A lone tryptophan sat on one strand of the site, with charged residues beside it and a hydrophobic patch further across the sheet. The target was the small ribosomal subunit protein bS6 from Clostridia, and the binder was a nanobody. All structures and binding outcomes here were predicted by computation, not measured.

Target: MDKYEILYIIRCDVEDDRKNAIVEKFENLVGTLGGTVDTLDKWGLKKFAYEIGKQNEGYYVLMNVTCSKEAQAEIDRQMRNDETILRQMIIKK

Starting nanobody: QVQLVESGGGLVQVGGSLRLSCVVSGSLSSFYDMGWYRQAPGKRREMVADIMFTGETAYAGSVKGRFTISRDNAKKTSYLQMNNVKPEDTGVYYCRLDAKYDYWGQGTQVTVSS

Structure prediction before any mutation:
Amino acid sequence: MDKYEILYIIRCDVEDDRKNAIVEKFENLVGTLGGTVDTLDKWGLKKFAYEIGKQNEGYYVLMNVTCSKEAQAEIDRQMRNDETILRQMIIKK
Amino acid sequence: QVQLVESGGGLVQVGGSLRLSCVVSGSLSSFYDMGWYRQAPGKRREMVADIMFTGETAYAGSVKGRFTISRDNAKKTSYLQMNNVKPEDTGVYYCRLDAKYDYWGQGTQVTVSS
């Protein structure tokens, strides 16, 4: 089990209720994969320094998690395949 | 709490060089971008250079080729190397850190003299 810092960005054109559901989805995914969400911090809407996919802003969510390397890889894979996720970034601590 | 402390400002002759530093203290996520902005008297604060947590950089057109931004993540420090300075580079230079919130330093004066 290692500690990871995950920052992911939800499309700004997703409705607030759906943004909350997406946050809950990935929080629950950590648990399903045998990990623990140590902290979850919704940074909210932030403008990009540079345009991403014709978008100038997104909804940022920071998670600190404790999980296996395999769990982290699966979380990353599911975020990549989720059309509502513009970008995700993961740093091992 | 997050604090930014600039240093390295001062008087520099036209064509000369100066290096600004910004040291970040306090608790932060690993995901923060840093930058330098400047403000001349009677003018709006303008972007000079940005450096992303990935190391990616961007520059204002007026400083491209003359200024270089860099960062040292272990020291939580950004640097602005100012080469071939011109009178129009005179102003107060502010360090910026962009994370959950925007953070700004107090500013450091750079004065370019002939």
């Amino acid at each position: 089990m290692d500690k990871y810092e995950i920052l992911y960005i939800i499309r700004c054109d997703v409705e607030d209720d759906r943004k909350n559901a997406i946050v809950e989805k990935f929080e629950n995914l950590v648990g399903t994969l045998g990990g623990t969400v140590d902290t979850l911090d919704k940074w909210g809407l932030k403008k990009f320094a540079y345009e991403i996919g014709k978008q100038n802003e997104g909804y940022y969510v920071l998670m600190n998690v404790t999980c296996s390397k395999e769990a982290q890889a699966e979380i990353d894979r599911q975020m990549r395949n989720d059309e509502t996720i513009l970008r995700q970034m993961i740093i091992k601590k | 709490q997050v604090q930014l402390v600039e240093s390295g400002g001062g008087l520099v002759q036209v064509g000369g060089s100066l290096r600004l530093s910004c040291v970040v203290s306090g608790s932060l996520s690993s995901f923060y971008d840093m930058g330098w902005y400047r403000q001349a008297p009677g003018k709006r604060r303008e972007m000079v250079a940005d450096i992303m947590f990935t190391g990616e950089t961007a520059y204002a057109g007026s400083v491209k080729g003359r200024f270089t931004i860099s960062r040292d993540n272990a020291k939580k420090t950004s640097y602005l190397q100012m080469n071939n300075v011109k009178p129009e580079d005179t102003g107060v230079y502010y360090c910026r850190l962009d994370a959950k919130y925007d953070y700004w330093g107090q500013g450091t004066q750079v004065t370019v003299s002939s």

Numbering is sequential, not by an antibody scheme. Initially, the nanobody's CDR1 covered the hydrophobic patch, CDR2 reached the loop bearing target Y50, and CDR3 met the tryptophan, W43, and its neighbours.

## Candidate 1: F31I

Binder F31 rested on target E5, L7, L62, M89 and I91. Isoleucine was predicted to bind worse. It kept most of these partners, but CDR1 lost target L62 and S30 lost a hydrogen bond, suggesting that the β-branched shape fitted less well.

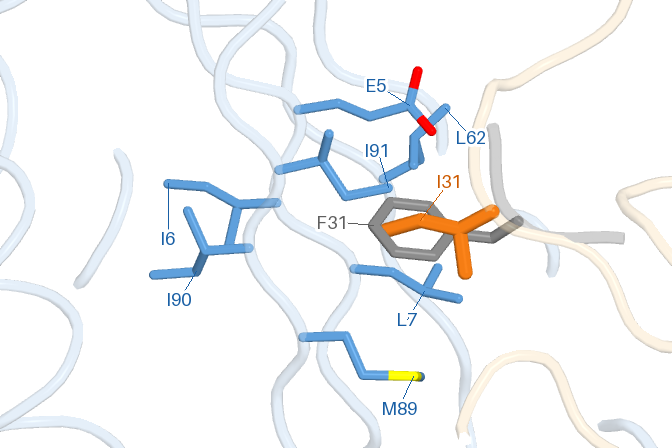
F31I, with the old side chain gray, the new one orange, and target residues including L7, M89 and I91 blue. Here and below, any dashes link polar atoms that lie close in one sampled model; the description keeps to bonds found in a majority of the models.

## Candidate 2: K100Y

Binder K100 lay against target W43 and formed a salt bridge with D41. Tyrosine brought a large predicted loss. No reliable pose emerged, though losing the charge pair was a plausible cause.

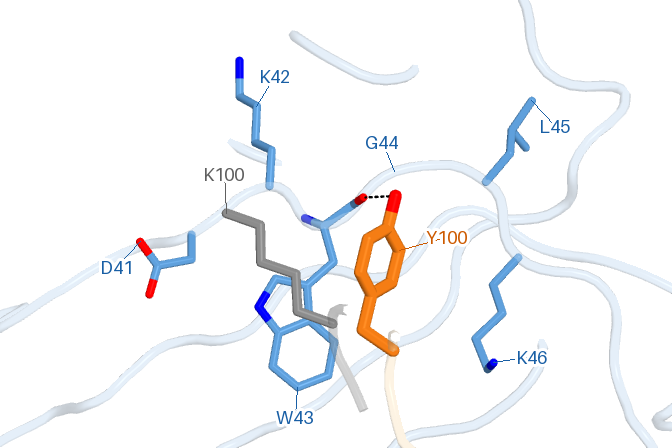
K100Y beside target D41, W43 and K46.

## Candidate 3: F31Q

Glutamine replaced the binder's ring over target L7, M89 and I91. Predicted affinity decreased sharply. The complex could not be placed confidently; an amide was probably poor cover for that greasy surface.

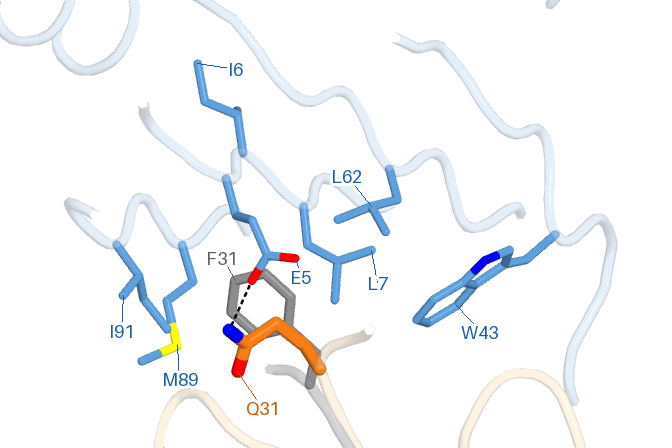
F31Q with target E5, L7, M89 and I91.

## Candidate 4: A99W+K100Y

Binder A99 made a backbone hydrogen bond to target K46, next to the lysine that held target D41. The double swap was expected to be a far weaker binder. Its pose was uncertain, and since K100Y alone was already costly, the tryptophan's effect remained unknown.

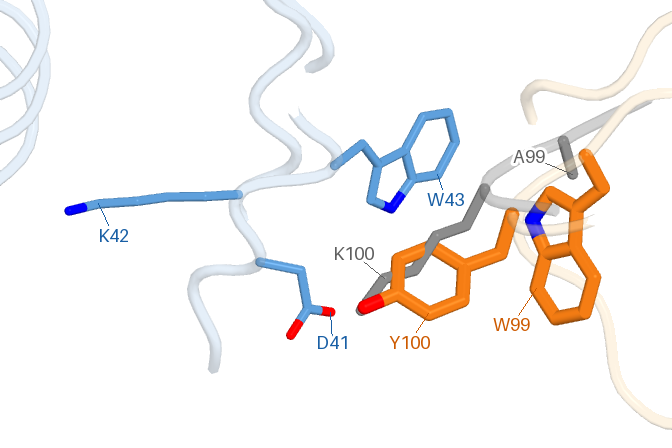
A99W+K100Y near target D41, K42 and W43.

## Candidate 5: S29N+S30A+D98I+K100R

Binder S29 touched target L62, S30 hydrogen-bonded to target E5, and D98 and K100 paired with target K46 and D41. Together the swaps were predicted to diminish binding greatly. Arginine preserved its salt bridge and N29 reached target W43, but A30 kept only the backbone bond and I98 merely grazed target K46. The lost polar contacts may have mattered, though no swap was isolated.

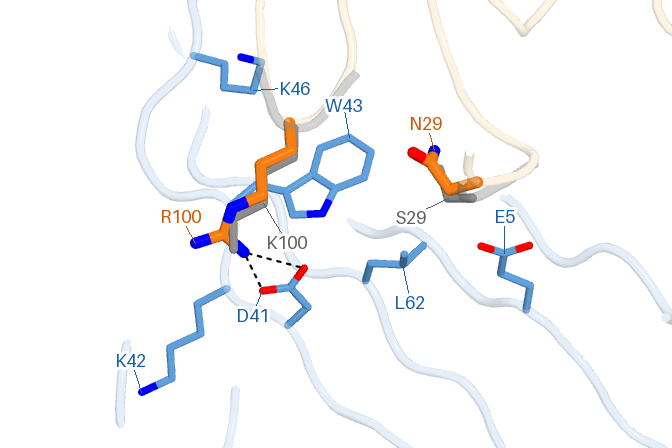
K100R and S29N with target D41, W43, K46 and L62.

## Candidate 6: F31E

Glutamate took the place of the binder's phenylalanine on target E5 and the hydrophobic patch. It was predicted to bind far worse. There was no dependable pose, but burying a carboxylate beside another acid was likely unfavorable.

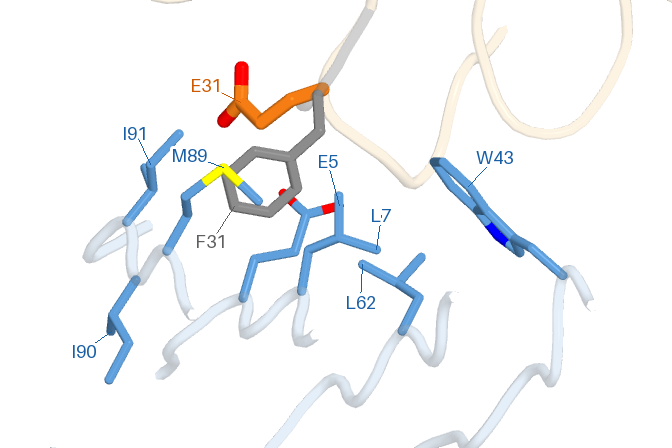
F31E laid onto the earlier pose, near target E5, L7 and M89.

## Candidate 7: E56D+A58Y

Binder E56 had no steady partner, while A58 touched target Y50. The pair gave a predicted gain and became the best design so far. Y58 packed against the same tyrosine and D56 remained unengaged, so a broader aromatic contact was a possible explanation, although neither swap was tried alone.

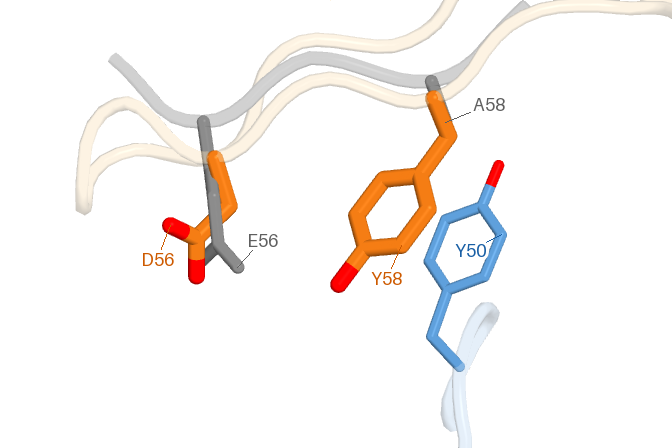
E56D+A58Y with target Y50.

## Candidate 8: D98L

Binder D98 formed a salt bridge with target K46. With leucine, predicted affinity decreased. L98 settled against target F48, and binder K100 gained a backbone bond to target K46, apparently too little to repay the lost charge pair.

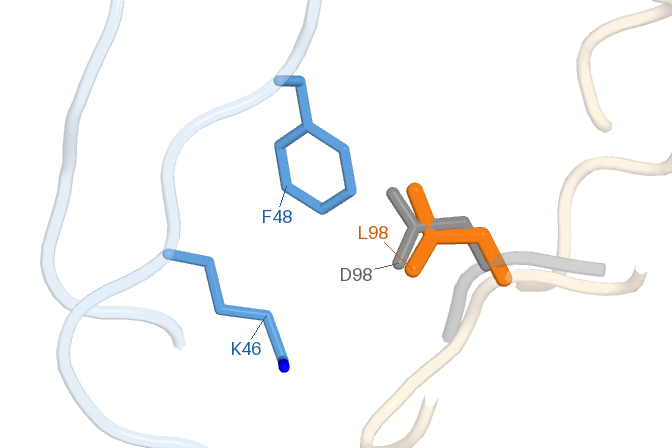
D98L beside target K46 and F48.

## Candidate 9: S29A+F31L+D98L+D102E

Binder S29 now touched target W43, F31 covered the hydrophobic patch, D98 paired with target K46, and D102 had no lasting contact. The combination was predicted to boost binding and was carried forward.

The pose shifted. Binder Y32 engaged target E5 and L7, L98 lay along target K46, and A29 brushed target E5, while L31 and E102 held no steady contacts. D98L had been a predicted loss alone, so the other swaps or the new pose presumably offset its cost.

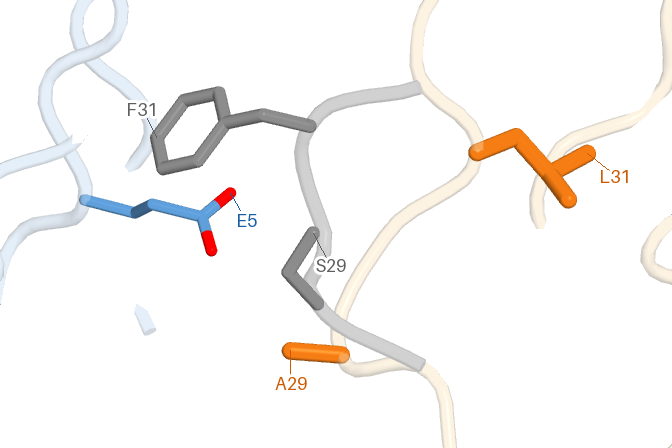
F31L and S29A near target E5, with the old binder laid onto the new pose.

## Candidate 10: R96S

Binder R96 made no consistent contact with the target. Serine produced a large predicted loss and left the pose unresolved. Contacts did not explain this; the arginine may have supported CDR3's shape.

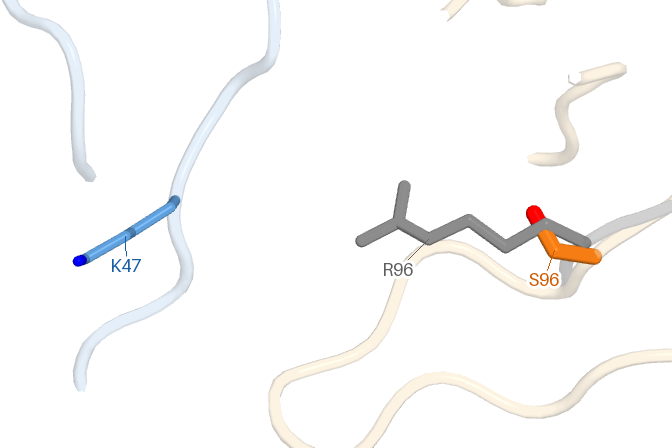
R96S laid onto the earlier pose, with target K47.

## Candidate 11: Y101D

Binder Y101 only skimmed target K46. Predicted binding was essentially unchanged, and the swap was not kept. Aspartate made equally little contact, consistent with a peripheral position.

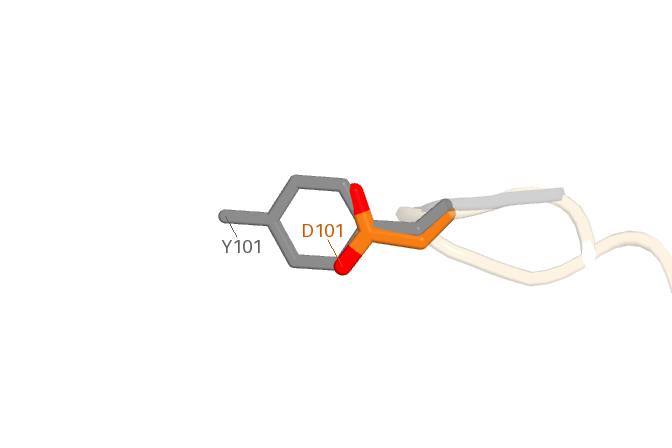
Y101D, with no target residue close enough to draw.

## Candidate 12: D56S

By now, binder D56 formed a salt bridge with target R87. The serine variant was expected to be a weaker binder. The bridge vanished, as did the contacts of binder M52 and Y58 with that arginine, suggesting that the aspartate had held it in place for them.

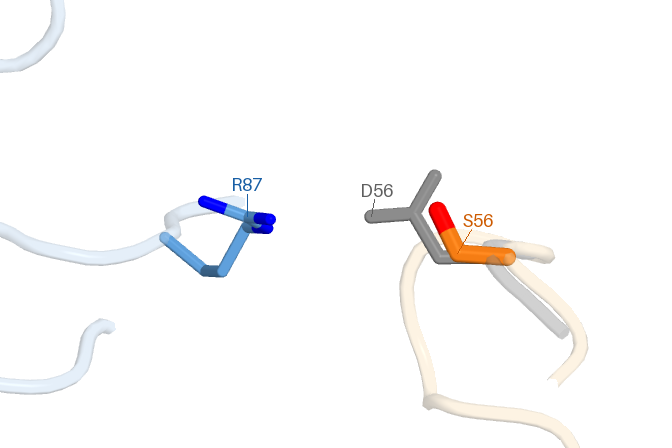
D56S beside target R87.

## Candidate 13: D56E+Y58D+A99G+E102D

Binder D56 and Y58 held target R87, Y58 also touched target Y50, A99 met target W43 and K46, and E102 was unengaged. Predicted affinity fell steeply. No trustworthy pose remained. Lost aromatic packing or a more flexible CDR3 could have contributed, but the effects were inseparable.

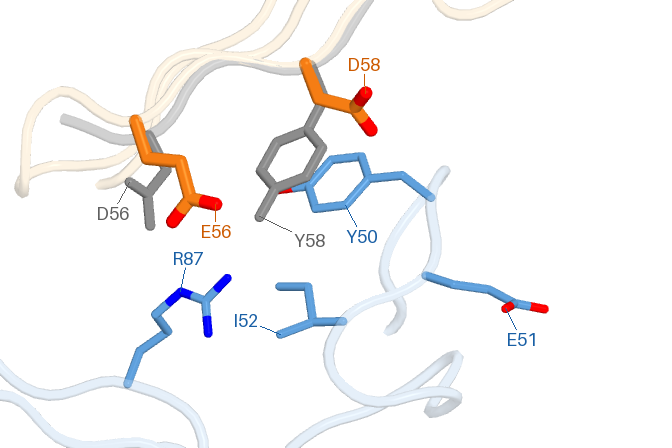
Y58D and D56E laid onto the earlier pose, near target Y50, I52 and R87.

## Candidate 14: L28I

Binder L28 had no stable target contact. Isoleucine was predicted to bind better, giving the best design so far. It made no steady contact either, but its neighbours rearranged: A29 met target W43, S30 exchanged its side-chain bond to target E5 for a backbone one and reached target K93, and Y32 released target E5. The swap probably acted indirectly, by reshaping CDR1.

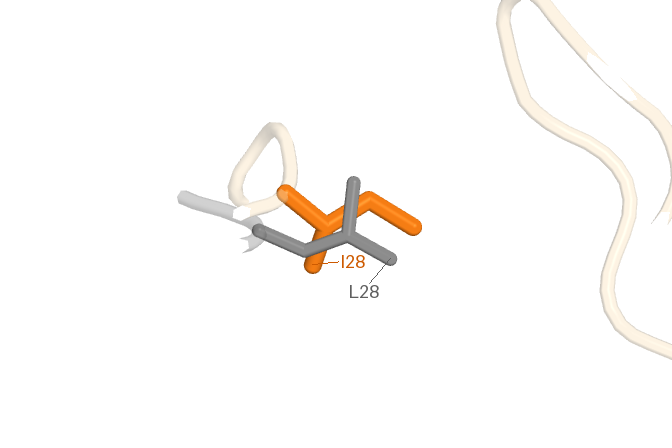
L28I, with no target residue within drawing range.

## Candidate 15: L31M+D33N+F53Y+T54S

Binder L31 now sat on the hydrophobic patch, and D33 hydrogen-bonded to target Y60. Binder F53 spanned target L7, I9, Y60 and R87 through M89, while T54 touched target R87 and M89. The predicted loss was large. Without a credible pose, the cause stayed unclear; this closely packed region may have had little room for several conservative changes at once.

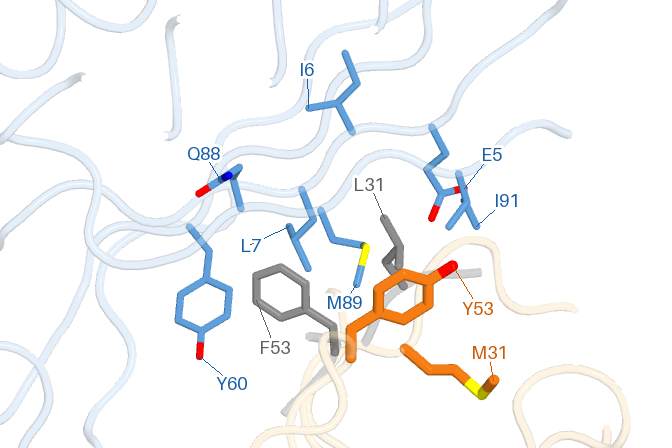
L31M and F53Y laid onto the earlier pose, with target L7, Y60, M89 and I91.

## Candidate 16: S30T+Y58F

Binder S30 bonded to target E5 and K93, and Y58 engaged target Y50 and R87. Predicted affinity held about level, and neither swap was retained. T30 gave up target K93 for I91 and another bond to E5, while F58 lost target R87 but kept Y50 and added I52. These trades may have cancelled out.

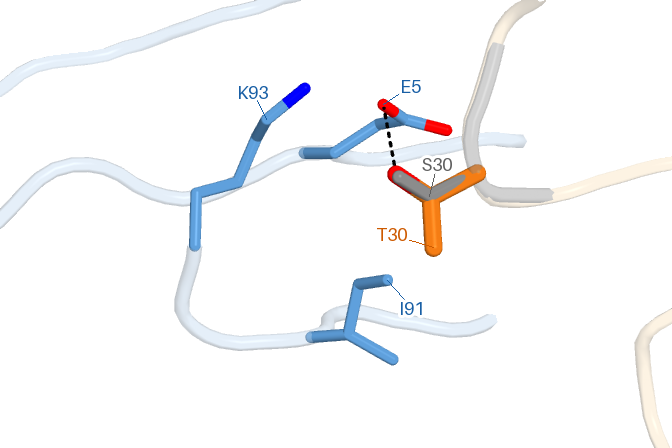
S30T with target E5, I91 and K93.

## Candidate 17: A99S

Binder A99 nestled against target W43 and made a backbone bond to K46. Serine was predicted to bind far worse. The pose was indeterminate, but a hydroxyl plausibly suited the tryptophan's surface less than a plain methyl did.

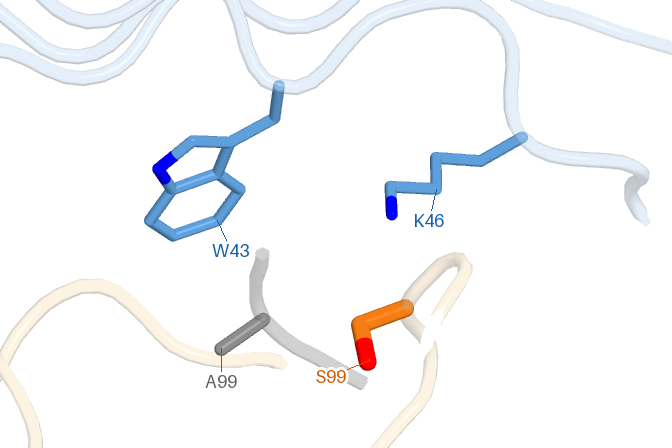
A99S laid onto the earlier pose, beside target W43 and K46.

## The resulting design

Candidate 14 was the overall best, predicted to bind far better than the start. It carried L28I+S29A+F31L+E56D+A58Y+D98L+D102E.

Final nanobody: QVQLVESGGGLVQVGGSLRLSCVVSGSIASLYDMGWYRQAPGKRREMVADIMFTGDTYYAGSVKGRFTISRDNAKKTSYLQMNNVKPEDTGVYYCRLLAKYEYWGQGTQVTVSS

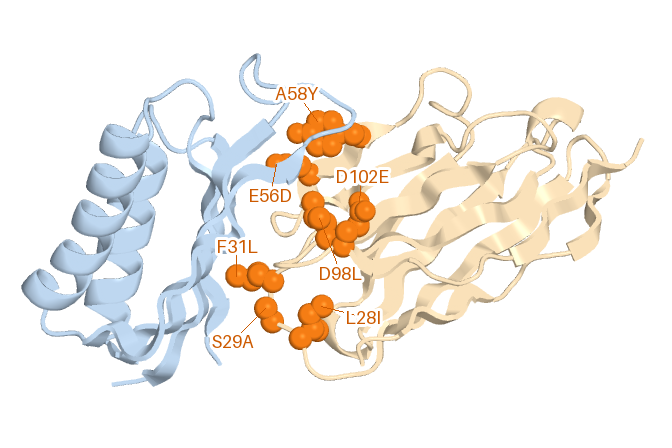
The final complex, with the target pale blue, the binder pale orange, and side chains changed from the start as orange spheres.

## What the target wanted

The predictions favored hydrophobic cover over target L7, M89 and I91, supplied by binder L31 and F53. They also favored an aspartate at binder 56 facing target R87, and an aromatic ring at 58 against target Y50. Around target W43 and D41, the preferred pair was alanine at binder 99 and a positively charged lysine at 100. Behind the contact surface, binder I28 and R96 were worth keeping.

The predictions argued against polar or acidic side chains at binder 31, serine at 56, 96 or 99, and tyrosine at 100. Leucine at 98 appeared in a predicted gain only alongside other swaps and a shifted pose, so giving up its salt bridge in isolation was disfavored.